Q: The target is the sulfur reduction protein DsrE from Lactobacillales: MNTIFHIDDPRQWPTVRSNLQHMSDWLHHQKMSGQIILLINGEAVSQAVKNATIDLQAVIDQGVQVAVCHHSMTQRGITRPELQPGLTVVPSGVVELALRQHAGFAYIKP

The starting binder is a nanobody, numbered sequentially along its chain: QVQLQESGGGLVQPGGSLRLSCAASGFTFSDYLMSWVRQAPGEGREWVSDIGPYRGRTFYADSVKGRFTIARDNVKNTLYLLMDSLKSDDTAVYYCARSVGYGPGASDSLYDHWGQGTQVTVSS

A model of the two together, with the target as the first chain:
Amino acid sequence: MNTIFHIDDPRQWPTVRSNLQHMSDWLHHQKMSGQIILLINGEAVSQAVKNATIDLQAVIDQGVQVAVCHHSMTQRGITRPELQPGLTVVPSGVVELALRQHAGFAYIKP
Amino acid sequence: QVQLQESGGGLVQPGGSLRLSCAASGFTFSDYLMSWVRQAPGEGREWVSDIGPYRGRTFYADSVKGRFTIARDNVKNTLYLLMDSLKSDDTAVYYCARSVGYGPGASDSLYDHWGQGTQVTVSS
Repeated sequence: MNTIFHIDDPRQWPTVRSNLQHMSDWLHHQKMSGQIILLINGEAVSQAVKNATIDLQAVIDQGVQVAVCHHSMTQRGITRPELQPGLTVVPSGVVELALRQHAGFAYIKP
Repeated sequence: QVQLQESGGGLVQPGGSLRLSCAASGFTFSDYLMSWVRQAPGEGREWVSDIGPYRGRTFYADSVKGRFTIARDNVKNTLYLLMDSLKSDDTAVYYCARSVGYGPGASDSLYDHWGQGTQVTVSS
């Protein structure tokens, strides 16, 4: 089962972190497989940089692929070297969300 | 150019131990979640264990929990599986795989590269 999680409001980070952990635990417990993607756009990209309080490397260690919207980064003056390691940059967050849903991914937003 | 090479398999008595190694090259090993997957004769592939690239988070199949330990050395680009208290049911070819997903499955959509495997035989 493939799932894409979406965050665009930095105030939702605690909820999104919890939901990612629950999905990872559930897949493991049910002995099911699937890709888990976290798509970050809007103001939530502010926490994708180095020195942010959100530890995206811990998220990646859970088996989550983390993608960041380039358009949202540009709007906020954020460049690739400023990002935490292991992140994928996609041209447009909303396009990535649409493409993944078209490919059969479940979509989850807090 | 991505290469995964397993080694360390062999014949062992029940209750014995083995350490499998997987040498990785052609990619930034330290940035990837890595997995062990096994295939017993005449059966499908069975996920064994995962280890995260950054914080050392590990996951184990219930069938091996408490007996197997996954580890990685990001300096040597090597993945390990330490197998203790081996049982006849552990007899399989063991594969090292580079993960792009999460969960206990062995689906092609979870892994984009595989090693050639190493045989482990546990005989009474």

A: All structures and outcomes here are computed predictions about the binding interface, not measurements.

Q: Does Y102V/L110Q help or hurt?

A: It helps greatly in the prediction, and this design becomes the parent sequence. Both changes lie in CDR3. The binder's Y102 hydrogen-bonds to target H28 and the backbone of S24. Valine gives up those bonds and contact with Q62, but still sits against target S24, L27, H28, I36 and G63 and keeps the backbone pairing with G34.

At binder position 110, glutamine trades leucine's packing against target S33 and G34 for a hydrogen bond to S33. Binder D50 also gains a bond to target H28. A compact nonpolar residue may suit 102 and a polar one 110, but their contributions cannot be separated.

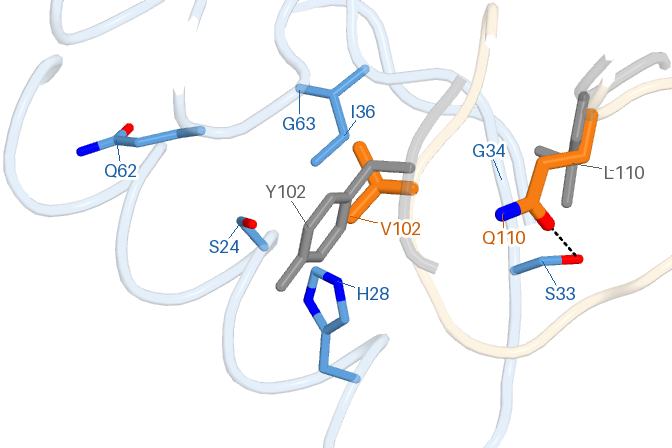
Y102V/L110Q near target S24, H28, S33 and G34, with old side chains gray, new ones orange and target residues blue. Throughout, dashed lines are the polar contacts of just the one model drawn; the text follows the consensus of the predictions, so the two can differ.

Q: What would you expect if V100L/G103Y were applied to the binder?

A: Expect much weaker binding, so the parent sequence stays. In its CDR3, V100 makes a backbone hydrogen bond to target Q65, and G103 only grazes target L27, H28, M32 and S33. The variant cannot be placed reliably on the target. There may be no room for a ring where glycine sits, though either change could be responsible.

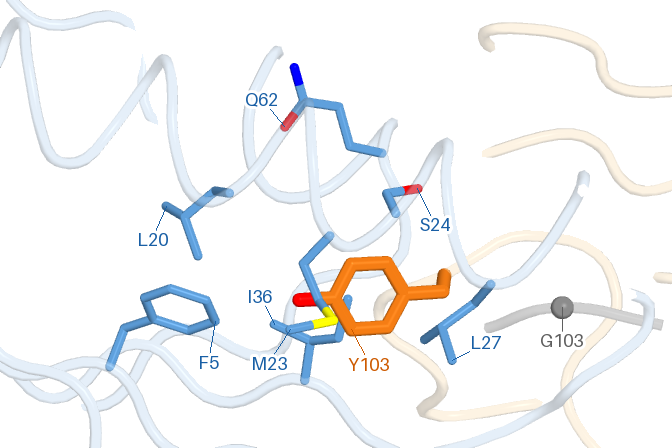
G103Y overlaid on the parent sequence's pose, near target L20, M23, S24, L27 and I36.

Q: Would G52R be worth keeping for binding purposes?

A: Yes, predicted binding improves, and it joins the parent sequence. Glycine at this CDR2 position hardly reaches target D61. Arginine lies against D61 and hydrogen-bonds to the backbones of D61 and Q62, a plausible benefit of a long side chain tipped with donors.

Elsewhere, binder D31, Y54 and V100 gain packing against target G86, D61 and Q35, respectively. These gains apparently outweigh the losses: binder W47 and D50 let go of target H28, and binder P53 leaves target I60.

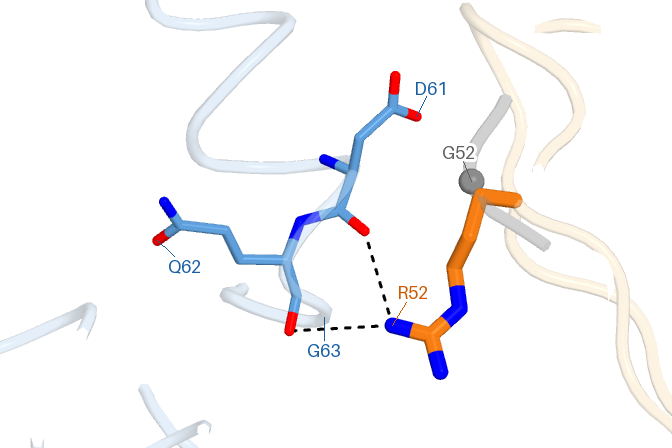
G52R beside target D61, Q62 and G63.

Q: Predict the consequence of V100D for target engagement.

A: Probably much weaker engagement. The binder's V100 rests against target Q35 and bonds through its backbone to Q65. Aspartate touches both glutamines but loses that hydrogen bond, and partly burying its charge may add a cost. A salt bridge gained between binder R55 and target D55 does not make up the difference.

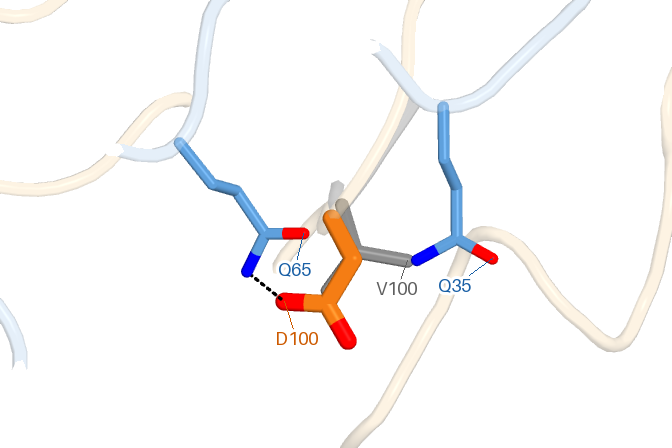
V100D beside target Q35 and Q65.

Q: Does Y54W/S107R help or hurt?

A: It hurts predicted binding badly. In CDR2, tryptophan keeps tyrosine's contacts with target Q57, I60 and D61 and adds P85. In CDR3, S107 only brushes target S33, and arginine finds no stable partner.

Binder R55 gains a salt bridge to target D55 and binder G105 a backbone bond to target S33, but binder R52 loses its bond to the target's D61 backbone. That loss may matter, though neither change can be blamed alone.

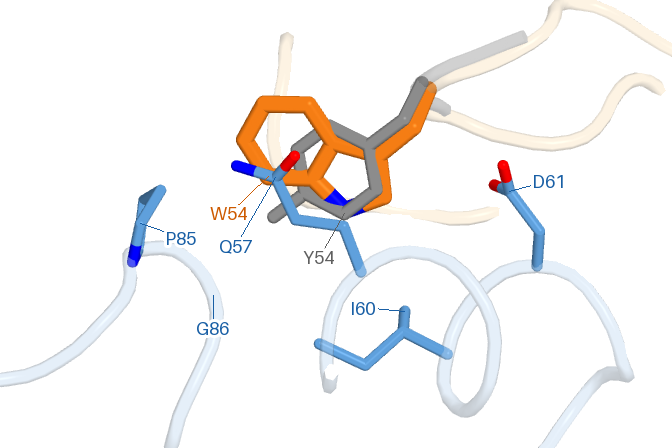
Y54W among target Q57, I60, D61 and P85.

Q: What would you expect from R52N?

A: Expect much weaker binding. Asparagine still touches target D61 and bonds to its backbone, but the bond to the Q62 backbone disappears. The shorter, neutral side chain probably cannot span both sites as arginine does. Added contact between binder V102 and target L27 does not compensate.

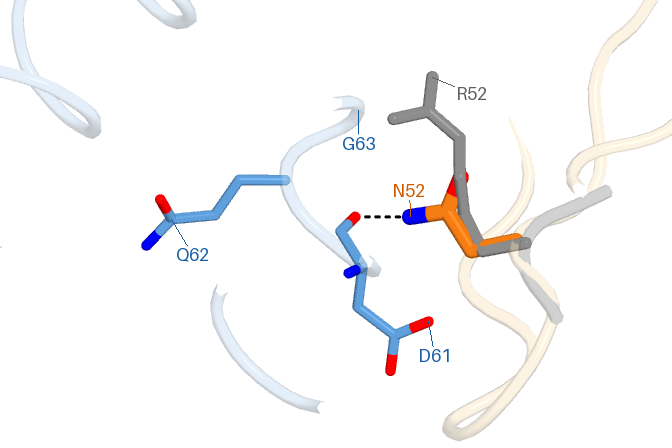
R52N beside target D61, Q62 and G63.

Q: If D31Y/V100G were adopted, would it be worth keeping?

A: No, predicted binding declines sharply. In the parent sequence, D31 in CDR1 touches target G86, while V100 engages target Q35 and Q65. No dependable bound arrangement emerges for the variant. Glycine could loosen CDR3 and remove packing, or tyrosine could crowd the target's loop, but the pair leaves this unresolved.

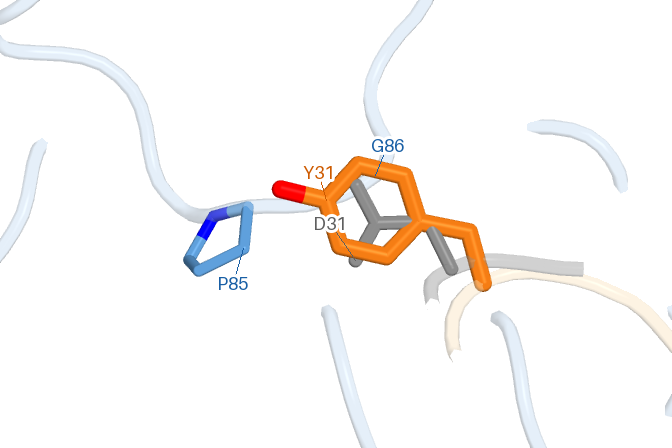
D31Y near target P85 and G86.

Q: Predict the consequence of R52G/P104F for target engagement.

A: Probably weaker engagement. Returning to glycine removes arginine's bonds to the target's D61 and Q62 backbones. In CDR3, P104 lies against target K31 and M32, whereas phenylalanine meets L27, H28 and K31 and pairs its backbone with S33.

The binder shifts, regaining contacts with target H28 and D55 while losing packing at G86, D61 and Q35. Much of this reverses the effects of G52R, so losing arginine probably contributes, and phenylalanine's own effect remains unclear.

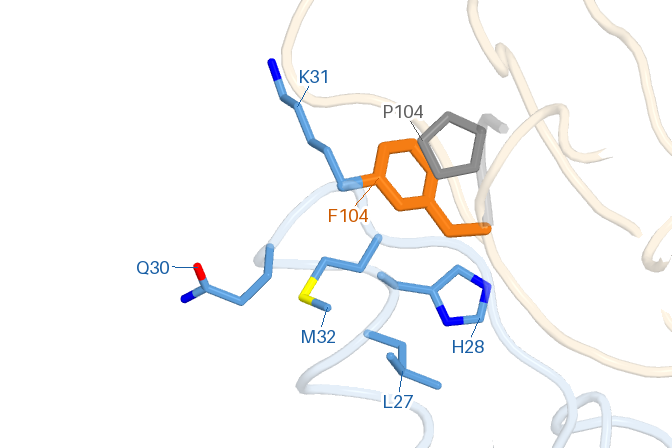
P104F near target L27, H28, K31 and M32.

Q: Does S109N help or hurt?

A: Neither, according to the prediction, and serine stays. This CDR3 position hydrogen-bonds to target Q35 through its backbone with either residue, which may be why exchanging one small polar side chain for another matters little.

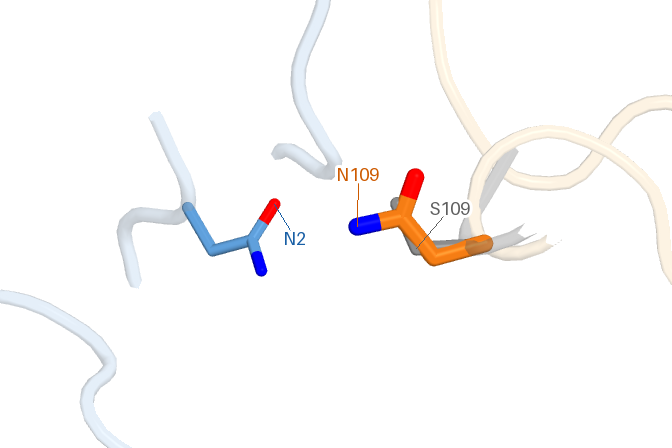
S109N near target N2.

Q: What would you expect if V100W were applied?

A: Expect far weaker binding. Tryptophan lies against target Q35 and Q65, but valine's backbone hydrogen bond to Q65 is gone. Aspartate loses the same bond, so charge cannot be the whole explanation at this position. The bulky ring may keep the binder's backbone from settling close enough.

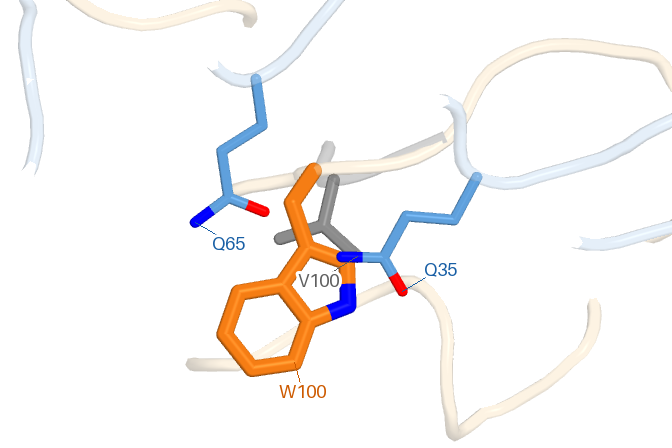
V100W beside target Q35 and Q65.

Q: Would Y54W/G105F be worth keeping?

A: No, computed binding falls steeply. Tryptophan again preserves tyrosine's contacts and reaches target P85. In CDR3, G105 only skims target S33, while phenylalanine covers K31 and M32 and makes a backbone bond to S33. These added contacts do not explain the decline. Both designs containing Y54W fare poorly, which casts suspicion on it without isolating it.

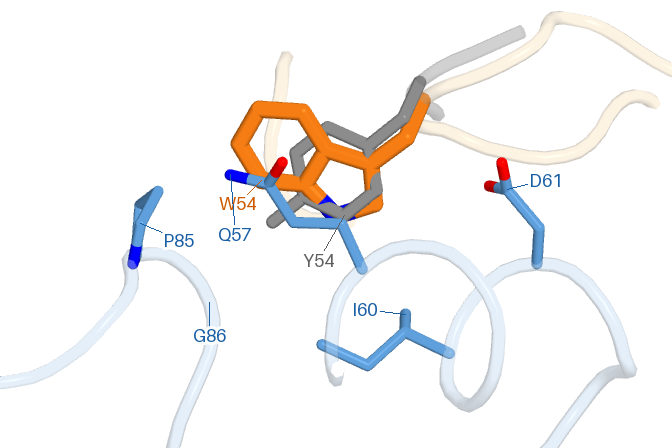
Y54W with target Q57, I60, D61, P85 and G86.

Q: Predict the consequence of V100H for target engagement.

A: Probably weaker engagement, though the drop is smaller than with aspartate or tryptophan. Histidine touches target Q65 but loses both the backbone bond to it and the packing against Q35. Binder Q110 also loses its bond to target S33, while binder R55 gains a salt bridge to target D55. All three single replacements point to valine's compact, branched shape supporting the bond to Q65.

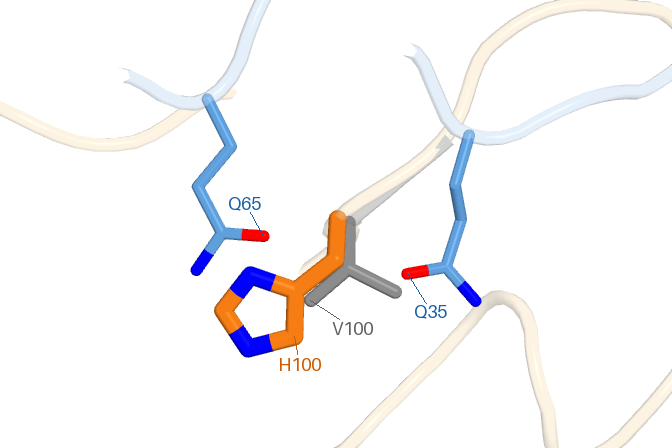
V100H beside target Q35 and Q65.

Q: Does F59R help or hurt?

A: It hurts severely in the prediction, leaving no trustworthy placement of the binder. F59 in CDR2 has only slight contact with target H28, too little to explain the effect. Its ring may support the binder's own local structure in a way that flexible, charged arginine cannot.

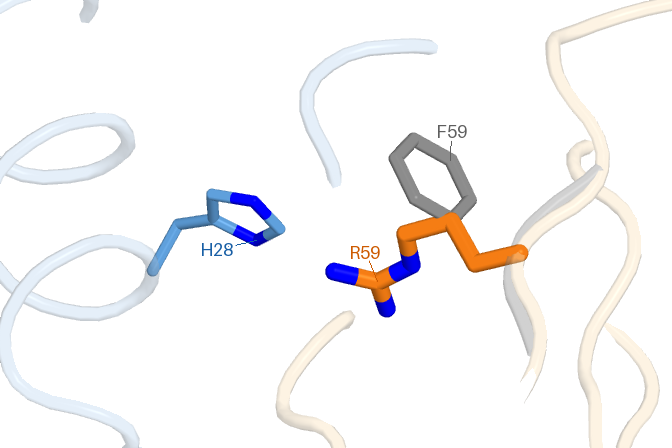
F59R overlaid on the parent sequence's pose, near target H28.

Q: What would you expect from R55Y?

A: Expect roughly unchanged binding, so arginine stays. Both residues make a backbone hydrogen bond from CDR2 to target D61. Tyrosine adds a hydrogen bond to target D55 and lies along D55, Q57, A58 and D61. On this largely polar surface, the new contacts may only repay the cost of displacing water.

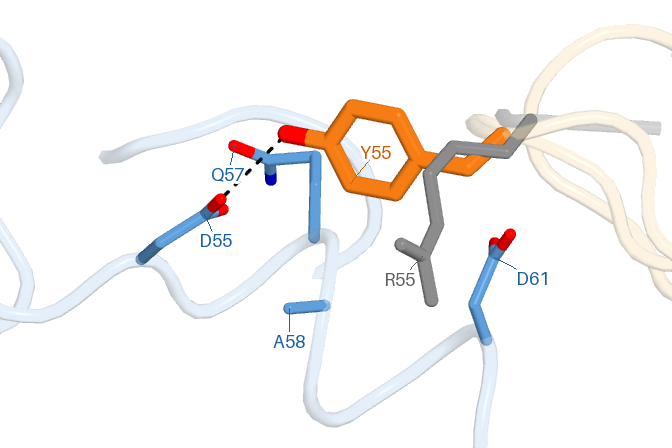
R55Y alongside target D55, Q57, A58 and D61.

Q: If G101V were adopted, would it be worth keeping?

A: No, predicted binding is much poorer, and the variant's position on the target is uncertain. The binder's G101 makes only glancing contact with target G34 and Q35, but it sits in CDR3 between V100 and V102, both of which bond to the target through their backbones. A branched side chain could crowd this stretch or prevent a bend that glycine allows.

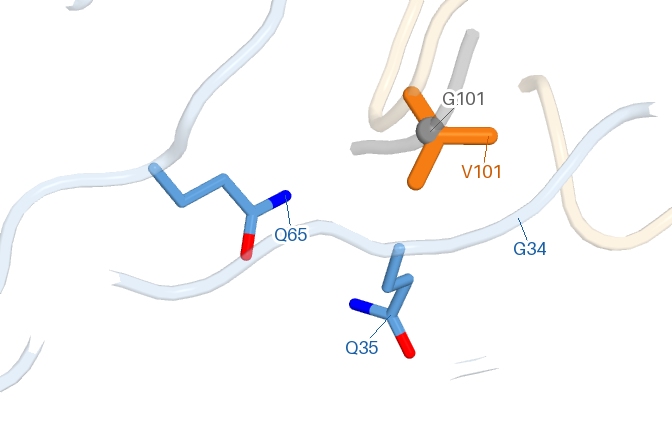
G101V overlaid on the parent sequence's pose, near target G34, Q35 and Q65.

Q: Predict the consequence of Y54V for target engagement.

A: Probably far weaker engagement. Valine retains packing against target Q57 and D61 and the backbone bond to D61, but no longer reaches I60. Binder D31 loses target G86, and binder R52 loses its bond to the target's D61 backbone while gaining one to H28. Tyrosine's ring seems to cover the nonpolar I60 and help keep neighbouring contacts aligned.

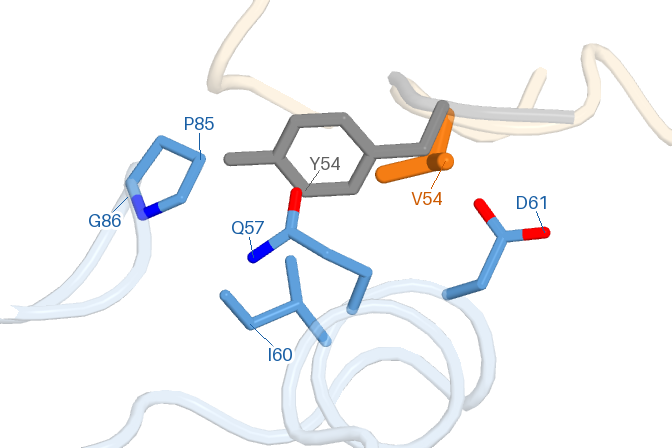
Y54V among target Q57, I60, D61 and G86.

Q: Does V102I help or hurt?

A: It helps predicted binding and enters the parent sequence. Isoleucine keeps valine's backbone pairing with target G34 and contact with G63, and reaches L27, which valine no longer steadily touches in this background. The extra carbon probably fills nonpolar space while preserving the branched shape. Meanwhile, binder G105 gains a backbone bond to target S33 as binder Q110 loses its bond there.

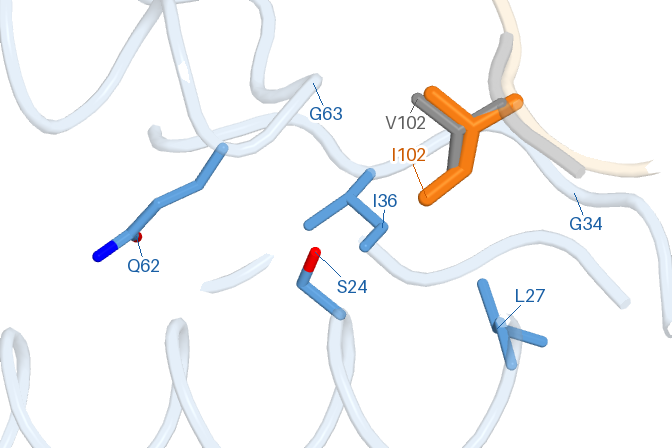
V102I among target L27, G34, I36 and G63.

Q: What would you expect if D31N were applied?

A: Expect about the same binding, so aspartate stays. Both residues touch target G86 from CDR1. They are similar in size, and the negative charge appears unimportant to that contact.

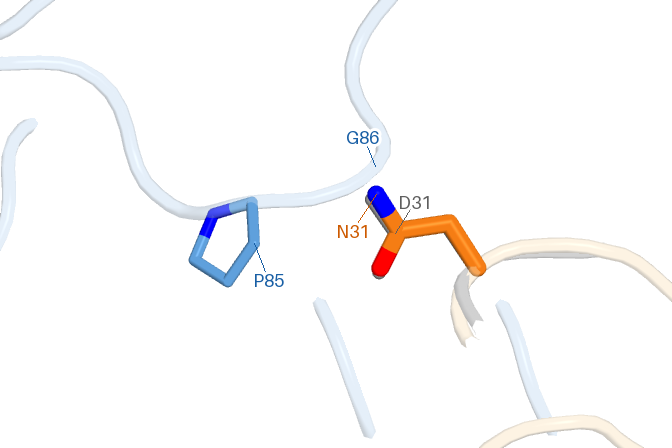
D31N near target P85 and G86.

Q: Which design ranks best overall?

A: The one carrying G52R/Y102I/L110Q relative to the start. It is predicted to bind far better, with a confidently modelled interface: QVQLQESGGGLVQPGGSLRLSCAASGFTFSDYLMSWVRQAPGEGREWVSDIRPYRGRTFYADSVKGRFTIARDNVKNTLYLLMDSLKSDDTAVYYCARSVGIGPGASDSQYDHWGQGTQVTVSS

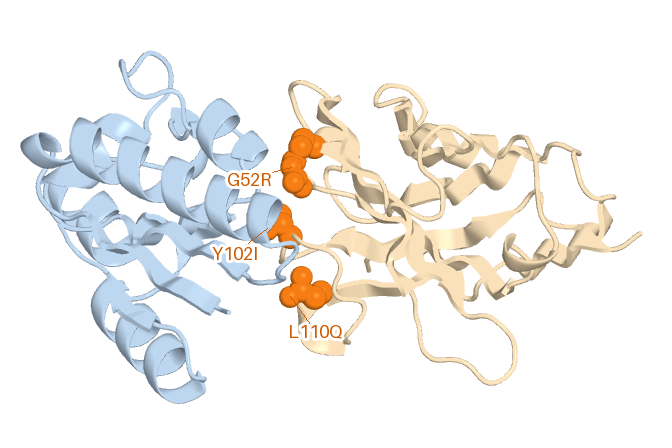
The final complex, with the target pale blue, the binder pale orange and the side chains of G52R/Y102I/L110Q as orange spheres.

Q: What does this target want from a binder?

A: The predictions favor two anchoring regions, both rich in hydrogen bonds involving backbone atoms. In CDR2, R52, Y54 and R55 converge on target D61. Position 52 does best with arginine's long, hydrogen-donating side chain, and 54 with a tyrosine that reaches target I60, while 55 accepts arginine or tyrosine. Nearby, binder F59 rests against target H28.

In CDR3, they favor compact valine at 100 against target Q35 and Q65, glycine at 101, and branched, nonpolar isoleucine at 102 against target L27 and G63. The backbones of binder residues 100, 102, 105 and 109 bond to target Q65, G34, S33 and Q35, respectively, and binder P104 covers target K31 and M32. The benefit of Q110 alone is unestablished, and binder positions 31 and 109 tolerate asparagine.

The predictions disfavor shortening binder residues 52 or 54, placing charge or bulk at 100, valine at 101 and arginine at 59. Tryptophan at 54 and aromatic residues at 103 to 105 deserve caution, although they appear only in paired changes. Preserving the close backbone fit seems to matter more than adding contacts.